# Mutating a minibinder against ribulose-phosphate 3-epimerase

The target was ribulose-phosphate 3-epimerase from the Parcubacteria group.

Target sequence: MIEIIPAILTKDSSEFADMVKEIMPFSKKIHLDIADGVFVPNKTIGGIEELKAVEGGLEITVHLMIKNPEEQISDWLKTSAVGYVFHIEATEKAGELIKIIKENKKRVGIALNPQTPIETVMPYIDQIDFVHFMTVEPGFYGSKFVEPVLDKISELRRLYSGMIISVDGGVTPETAPKLVKAGVNILISGSYIFKSSDIGEAMKNLEKAVGM

Starting binder: MFRSVDELKSFLRKFSGNFNPRDKFGRFFLRFLFDLLRGLDELDDEFIREYLSEDFFESEFDEFLKGSSDSEKAEKYREFFRELYESLRSFREQ

Predicted starting complex, target first:
Amino acid sequence: MIEIIPAILTKDSSEFADMVKEIMPFSKKIHLDIADGVFVPNKTIGGIEELKAVEGGLEITVHLMIKNPEEQISDWLKTSAVGYVFHIEATEKAGELIKIIKENKKRVGIALNPQTPIETVMPYIDQIDFVHFMTVEPGFYGSKFVEPVLDKISELRRLYSGMIISVDGGVTPETAPKLVKAGVNILISGSYIFKSSDIGEAMKNLEKAVGM
Amino acid sequence: MFRSVDELKSFLRKFSGNFNPRDKFGRFFLRFLFDLLRGLDELDDEFIREYLSEDFFESEFDEFLKGSSDSEKAEKYREFFRELYESLRSFREQ
């Protein structure tokens, strides 16, 4: 089963609200990119206050591109977000993070930057809900697609056949078929969708590209 | 007491929990375990037997250690290999 989830990355709370309204007719699931300017050079909205204004019925997964996410996770767990993705490169306390997120009945994923070897998630693979591959350098819309990540995705799929795999970065009708062939379940698309003149058509083009 | 490849894979995943991926020695051993998991998936018995030899491990570990001065940590990781090797010996001898 393939899912296409729009990603919101913004520095402006009113823009966040507008983007949510624009996407709501087309998706009940949203991927919210949060960046601290430390783990990645870009800094976004804080996210916690903005989530208070989001209508019920939307499933929001928060992508924490922040250093030492364990320092903020308790505040995040009080929000309506249904799940969190944190970077293995961003913390020395991945096991503790997974435990507290799961104890609060939220979904948890581990993200890998393009150069990070997949064996780094091996200690946690049986404890997490999904593995999240960055196919671009994180933190910005429109970064260049890193083709070698396809091999990492295929390898993880082969060795962990039941694992849910999501990808983030450079997801377009051109790249999406290659990602699905490599074994991806969840396609996260930001700039392709939101920079389109017609968001509905952009979503349909992605769906057609992967045979949905 | 591993009666199937799936039980052995499960053991390797649990054993990997001993290693911190942020630690360079942990990363080395995780890569070693991951390569073994890959070899098991391909059902390459010759690769697996060679990969689990003490000679192969010591050669790869010595190459990893070039420029390192942490002999106490290195010995800790050699003990992890001996523990792994002994656990897998009972599987291979069934």
């Amino acid at each position: 089963m393939i899912e296409i989830i729009p990603a919101i990355l913004t520095k402006d709370s009113s823009e966040f609200a507008d983007m949510v309204k624009e996407i709501m007719p087309f998706s009940k699931k949203i991927h919210l990119d949060i960046a601290d300017g430390v783990f990645v050079p870009n800094k976004t909205i804080g996210g916690i206050e903005e989530l208070k204004a989001v209508e019920g019925g939307l499933e929001i997964t928060v992508h924490l591109m922040i250093k030492n996410p364990e320092e903020q996770i308790s505040d995040w767990l009080k929000t309506s977000a249904v799940g969190y993705v944190f970077h293995i490169e961003a913390t020395e306390k991945a096991g503790e993070l997974i435990k507290i997120i799961k104890e609060n009945k939220k979904r948890v994923g581990i993200a890998l930057n393009p150069q990070t070897p997949i064996e780094t998630v091996m200690p946690y693979i049986d404890q997490i809900d999904f593995v999240h591959f960055m196919t671009v350098e994180p933190g910005f819309y429109g970064s260049k697609f890193v083709e070698p990540v396809l091999d990492k995705i295929s390898e993880l799929r082969r060795l962990y056949s039941g694992m849910i795999i999501s990808v983030d970065g450079g997801v377009t009708p051109e790249t999406a078929p290659k990602l699905v062939k490599a074994g991806v379940n969840i396609l996260i698309s930001g700039s392709y969708i939101f920079k389109s003149s017609d968001i509905g058509e952009a979503m349909k083009n992605l769906e057609k590209a992967v045979g949905m | 007491m591993f009666r199937s490849v799936d039980e052995l894979k499960s053991f390797l995943r649990k054993f990997s929990g001993n290693f911190n991926p942020r630690d360079k020695f942990g990363r080395f051993f995780l890569r070693f375990l991951f390569d073994l998991l890959r070899g098991l998936d391909e059902l390459d018995d010759e690769f697996i037997r060679e990969y689990l030899s003490e000679d192969f491990f010591e050669s790869e570990f010595d190459e990893f250690l070039k420029g390192s001065s942490d002999s106490e940590k290195a010995e800790k990781y050699r003990e992890f290999f001996r523990e792994l090797y002994e656990s897998l010996r009972s599987f291979r001898e069934q």

Nothing here was measured: every structure and outcome came from a prediction model.

## S16W + P21L + E42D

When it came to S16W + P21L + E42D, predicted binding got worse than for the starting binder, the first reference. Ser16, on the binder's first helix, had hydrogen-bonded to the backbone of target Met122, while loop residue Pro21 rested against target Ile88, Thr120 and Tyr124. Glu42 had no lasting contact. The mutant could not be placed reliably, so crowding by the larger side chains was only a guess.

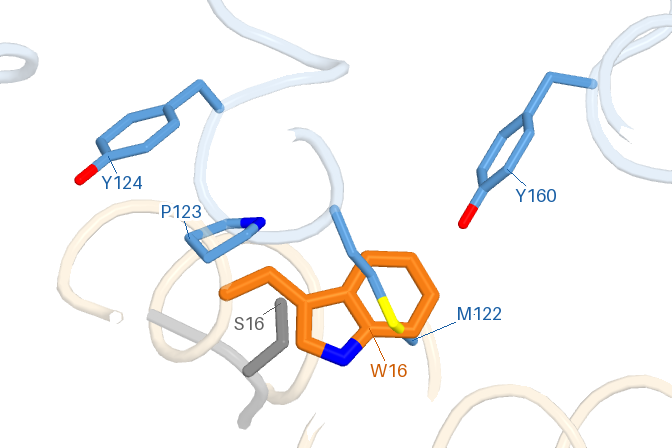
S16W overlaid on the reference pose near target Met122 and Pro123, with the old side chain gray, the new one orange and target residues blue. The close-ups each come from a single predicted structure, whose polar contacts are dashed; only those that persist from model to model count as bonds in the text.

## L12G + S16I + R22V

The model suggested that L12G + S16I + R22V left affinity lower than before, with no dependable pose. Binder Leu12 had only grazed target Met122, but loop residue Arg22 had formed a salt bridge with target Glu92 and a hydrogen bond to the Glu89 backbone. Neither valine nor isoleucine has a polar side chain, and glycine may have loosened the helix.

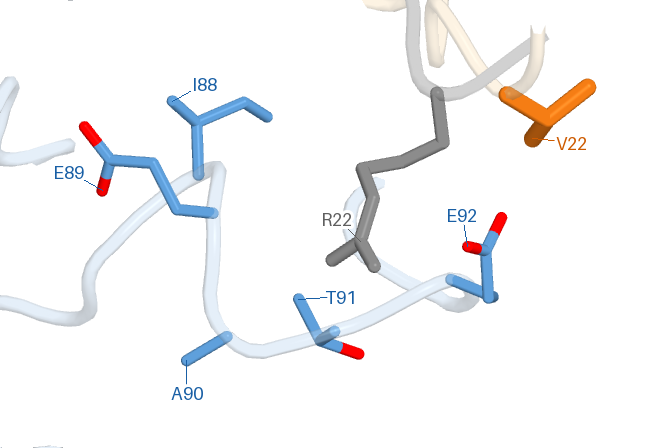
R22V overlaid on the reference pose beside target Ile88 through Glu92.

## N20Q + R22K

Placed in the reference, N20Q + R22K shifted predicted binding unfavorably and left the pose uncertain. Binder Asn20 had just brushed target Glu92. Lysine preserved the charge of Arg22, hinting that charge alone was insufficient, though either mutation could have been responsible.

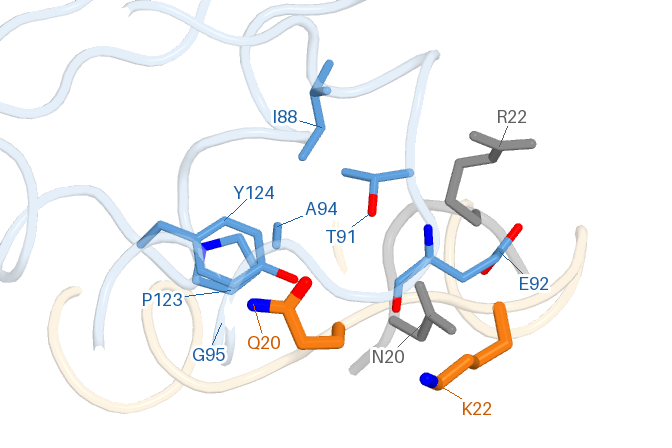
N20Q + R22K overlaid on the reference pose near target Ile88, Thr91 and Glu92.

## R31E + D41S

Our model estimated that R31E + D41S hardly changed binding, and the reference stayed. On the binder's second helix, Glu31 still lay against target Glu119 despite their like charges, and Ser41 gave up the salt bridge to target Arg158. Neither original charge appeared essential.

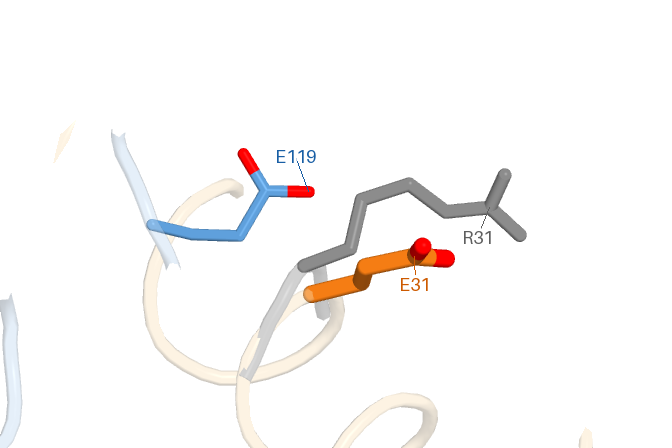
R31E beside target Glu119.

## R38Q

With R38Q, predicted binding got worse and no convincing pose emerged. Binder Arg38 had leaned on target Glu155 and formed a salt bridge with it. Neutral glutamine cannot make that pairing, which probably mattered more than relieving repulsion from target Arg158.

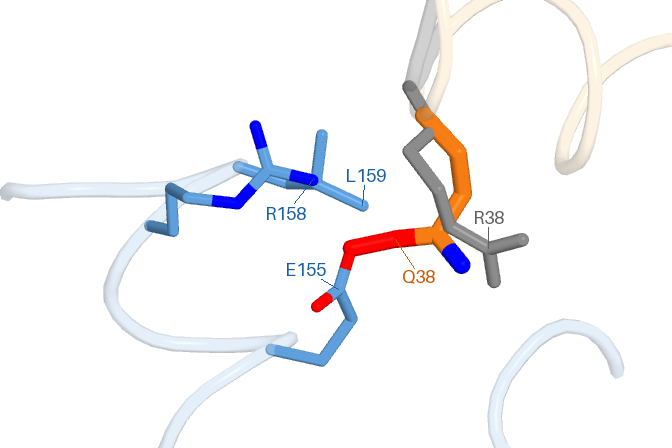
R38Q near target Glu155, Arg158 and Leu159.

## S16Y + P21T + L37I

The model suggested that S16Y + P21T + L37I lowered affinity, and it could not settle on a pose. Binder Leu37 had nestled against target Leu159 and Tyr160. Isoleucine altered that shape, threonine removed the loop's rigid proline, and tyrosine added bulk beside target Met122. Their effects could not be separated.

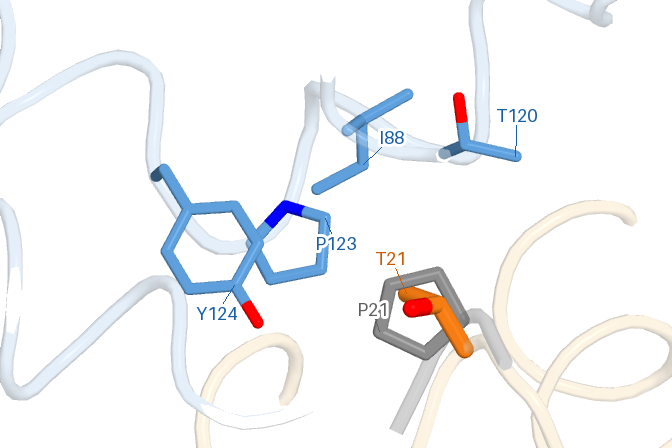
P21T near target Ile88, Thr120 and Tyr124.

## R22H

R22H shifted predicted binding favorably and became the new reference. Arginine's salt bridge and hydrogen bond disappeared, but histidine hydrogen-bonded to the target backbone at Ile88 and Thr91 and sat against Glu89, Thr91 and Glu92. A compact polar ring apparently suited this site better than a long charged chain.

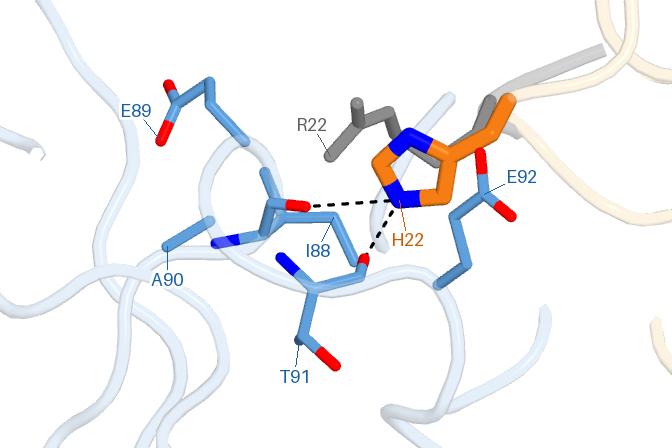
R22H beside target Ile88 through Glu92.

## L37Y

Our model estimated that L37Y boosted binding, so it was kept. In the current reference, binder Leu37 reached only target Tyr160, whereas tyrosine also covered Met122 and Leu159. Its broad ring likely filled this hydrophobic patch better. Meanwhile, binder Arg13 exchanged a hydrogen bond to the target's Leu159 backbone for a salt bridge with Asp126.

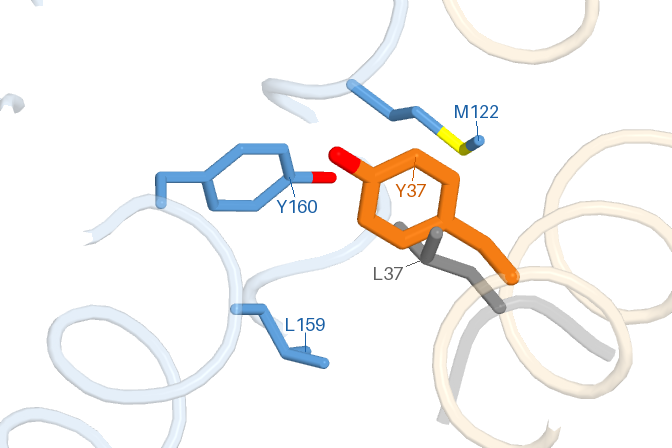
L37Y among target Met122, Leu159 and Tyr160.

## F34M

As for F34M, predicted binding got better, and the mutation was carried forward. Methionine retained phenylalanine's contacts with target Ile118, Glu119 and Met122 but lost Leu159. Binder Leu30, Arg38 and Asp41 each gained packing, so the flexible side chain may have let the second helix settle more comfortably.

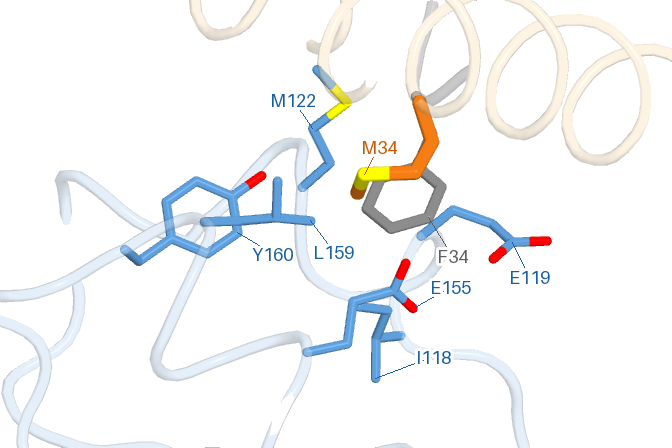
F34M near target Ile118, Glu119, Met122 and Leu159.

## R31K + D41V + F56K

The model suggested that R31K + D41V + F56K left affinity higher than before, and all three were adopted. Binder Val41 lost aspartate's salt bridge to target Arg158 but stayed against Leu159, a natural partner for a nonpolar side chain. Lys31 skimmed target Glu119 as arginine had, and position 56 made no regular contact. These contacts did not clearly explain the gain.

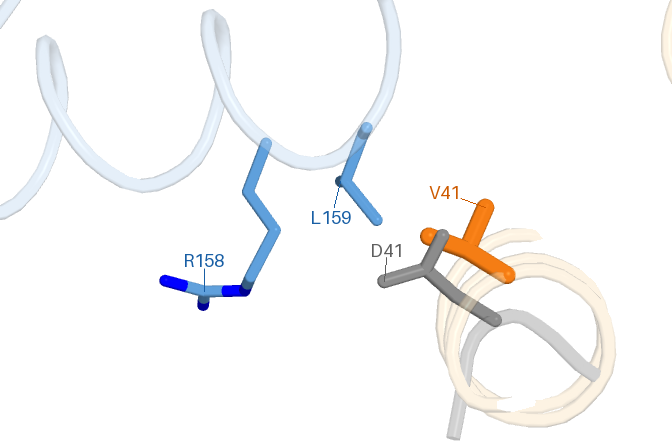
D41V beside target Arg158 and Leu159.

## L12F + L30Y + K31Y

Added to the reference, L12F + L30Y + K31Y shifted predicted binding sharply for the worse, leaving no trustworthy pose. Binder Leu30 had fitted against target Glu119 and Pro123, while Leu12 and Lys31 made only glancing contact. The three aromatic rings may have been too bulky together.

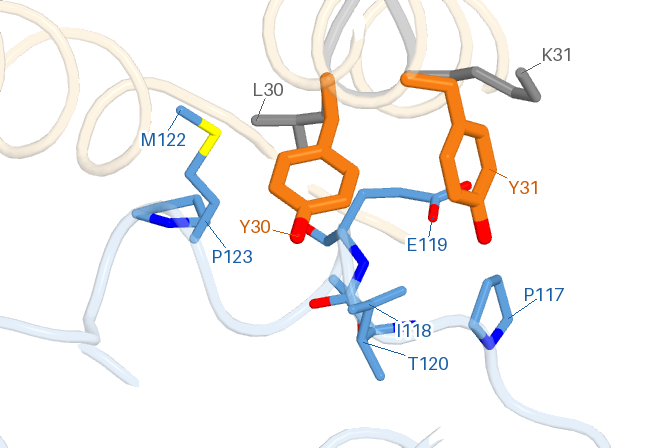
L30Y + K31Y overlaid on the reference pose near target Pro117, Glu119 and Pro123.

## D35N + E42D

Our model estimated that D35N + E42D boosted binding, and both joined the reference. Binder Asp42 formed a salt bridge with target Arg158 that the longer glutamate had not, while position 35 had no persistent contact either way. The bridge was a plausible cause, although E42D was never tried alone and had also appeared in the weaker first mutant.

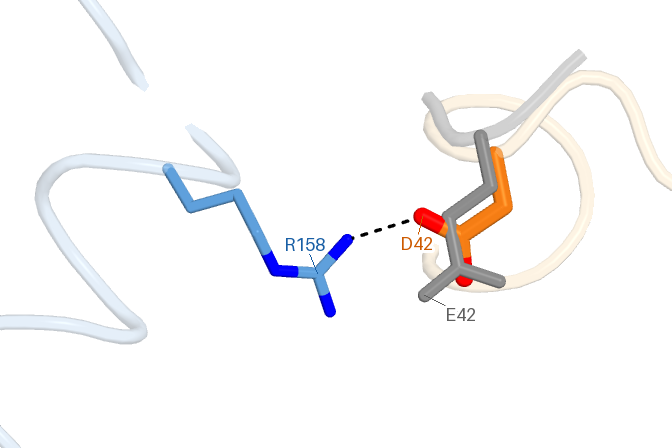
E42D beside target Arg158.

## H22Q + M34F + E93D

When it came to H22Q + M34F + E93D, predicted binding stayed about where it was, and the reference stood. Binder Gln22 lost histidine's hydrogen bonds and touched only target Glu92. However, binder Asn20 gained a hydrogen bond to that residue's backbone, and Phe34 reached target Leu159, so gains may have offset losses. Binder position 93 stayed out of the interface.

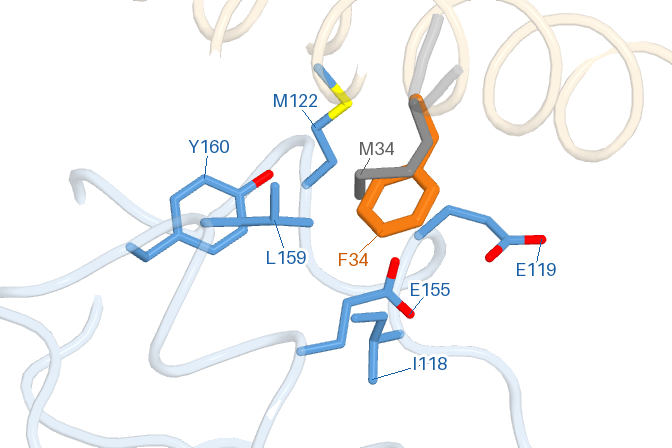
M34F near target Ile118, Glu119, Met122 and Leu159.

## H22K + Y37M + D42W

The model suggested that H22K + Y37M + D42W left affinity far lower than before, and the pose was unresolved. The mutant removed the binder's hydrogen-bonding histidine, its ring on the hydrophobic patch and its acidic partner for target Arg158. Any or all could have mattered.

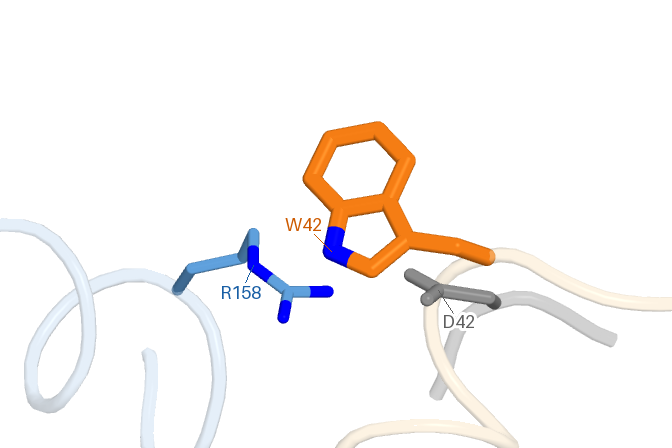
D42W overlaid on the reference pose beside target Arg158.

## G17Q + R27L + F64A

Placed in the reference, G17Q + R27L + F64A shifted predicted binding favorably, and all three were retained. Binder Gln17 rested on target Pro123, which glycine had scarcely reached, while Leu27 newly brushed target Glu119 and Thr120. Position 64 had no stable contact. Elsewhere, binder Arg38 gained a salt bridge to target Glu119, and Met34 traded target Ile118 for Tyr160. No single mutation could be credited.

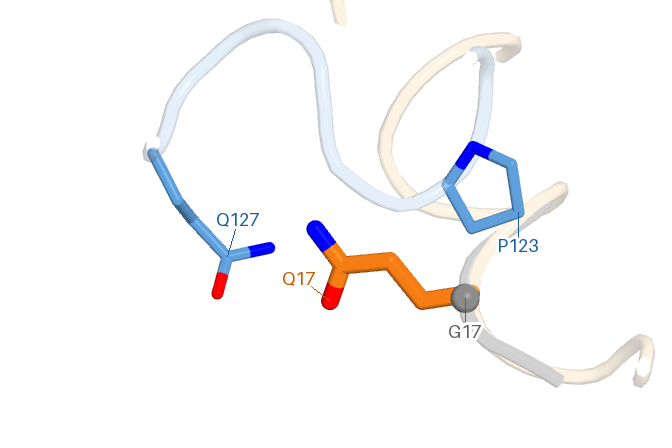
G17Q near target Pro123 and Gln127.

## M34Q

Our model estimated that M34Q left binding essentially unchanged, so methionine stayed. Glutamine hydrogen-bonded to the side chain and backbone of target Glu119 but lost contact with Met122 and Tyr160, and binder Arg38 lost its bridge to Glu119. The new polar contacts seemed to roughly balance those losses.

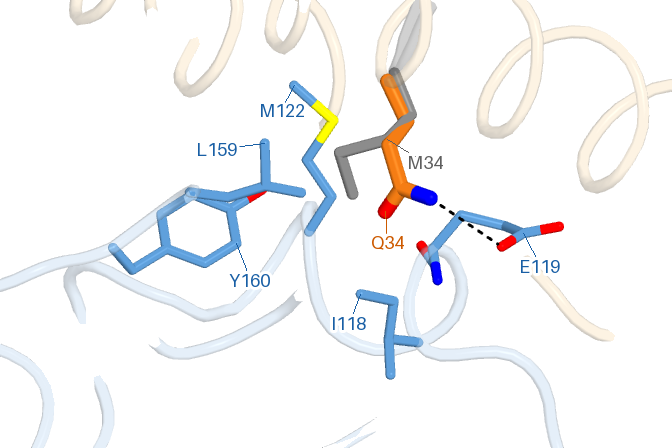
M34Q near target Ile118, Glu119 and Leu159.

## The final design

The best design combined G17Q + R22H + R27L + R31K + F34M + D35N + L37Y + D41V + E42D + F56K + F64A. It was predicted to bind far better than the start, with a confidently modelled interface.

Final binder: MFRSVDELKSFLRKFSQNFNPHDKFGLFFLKFLMNLYRGLVDLDDEFIREYLSEDKFESEFDEALKGSSDSEKAEKYREFFRELYESLRSFREQ

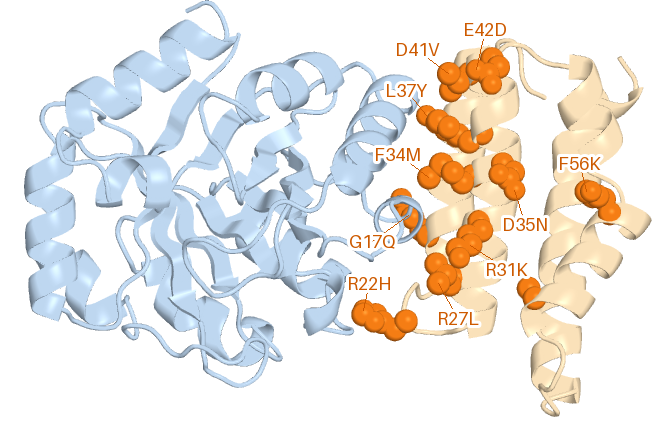
The final complex, with the target pale blue, the binder pale orange and mutated side chains as orange spheres.

## What this target wants

The predictions favored covering target Met122, Leu159 and Tyr160 with the binder's second helix: a broad ring at Tyr37, supported by nonpolar Leu33, Met34 and Val41. Position 34 also tolerated glutamine. Around that patch, they favored binder Arg38 pairing with target Glu155 and Glu119, Arg13 with Asp126, and Asp42 with Arg158.

In the binder's loop, they favored histidine at 22, hydrogen-bonding to the target backbone at Ile88 and Thr91, alongside Pro21 against target Thr120. Binder Ser16 held the backbone of target Met122, while Gln17 and Leu30 met target Pro123.

The clearest thing to avoid was neutralizing binder Arg38. Bulk at 16, replacing Pro21, lysine at 22 and aromatics at 12, 30 and 31 also accompanied weaker predicted binding, but only in combined mutants, so those warnings were less certain.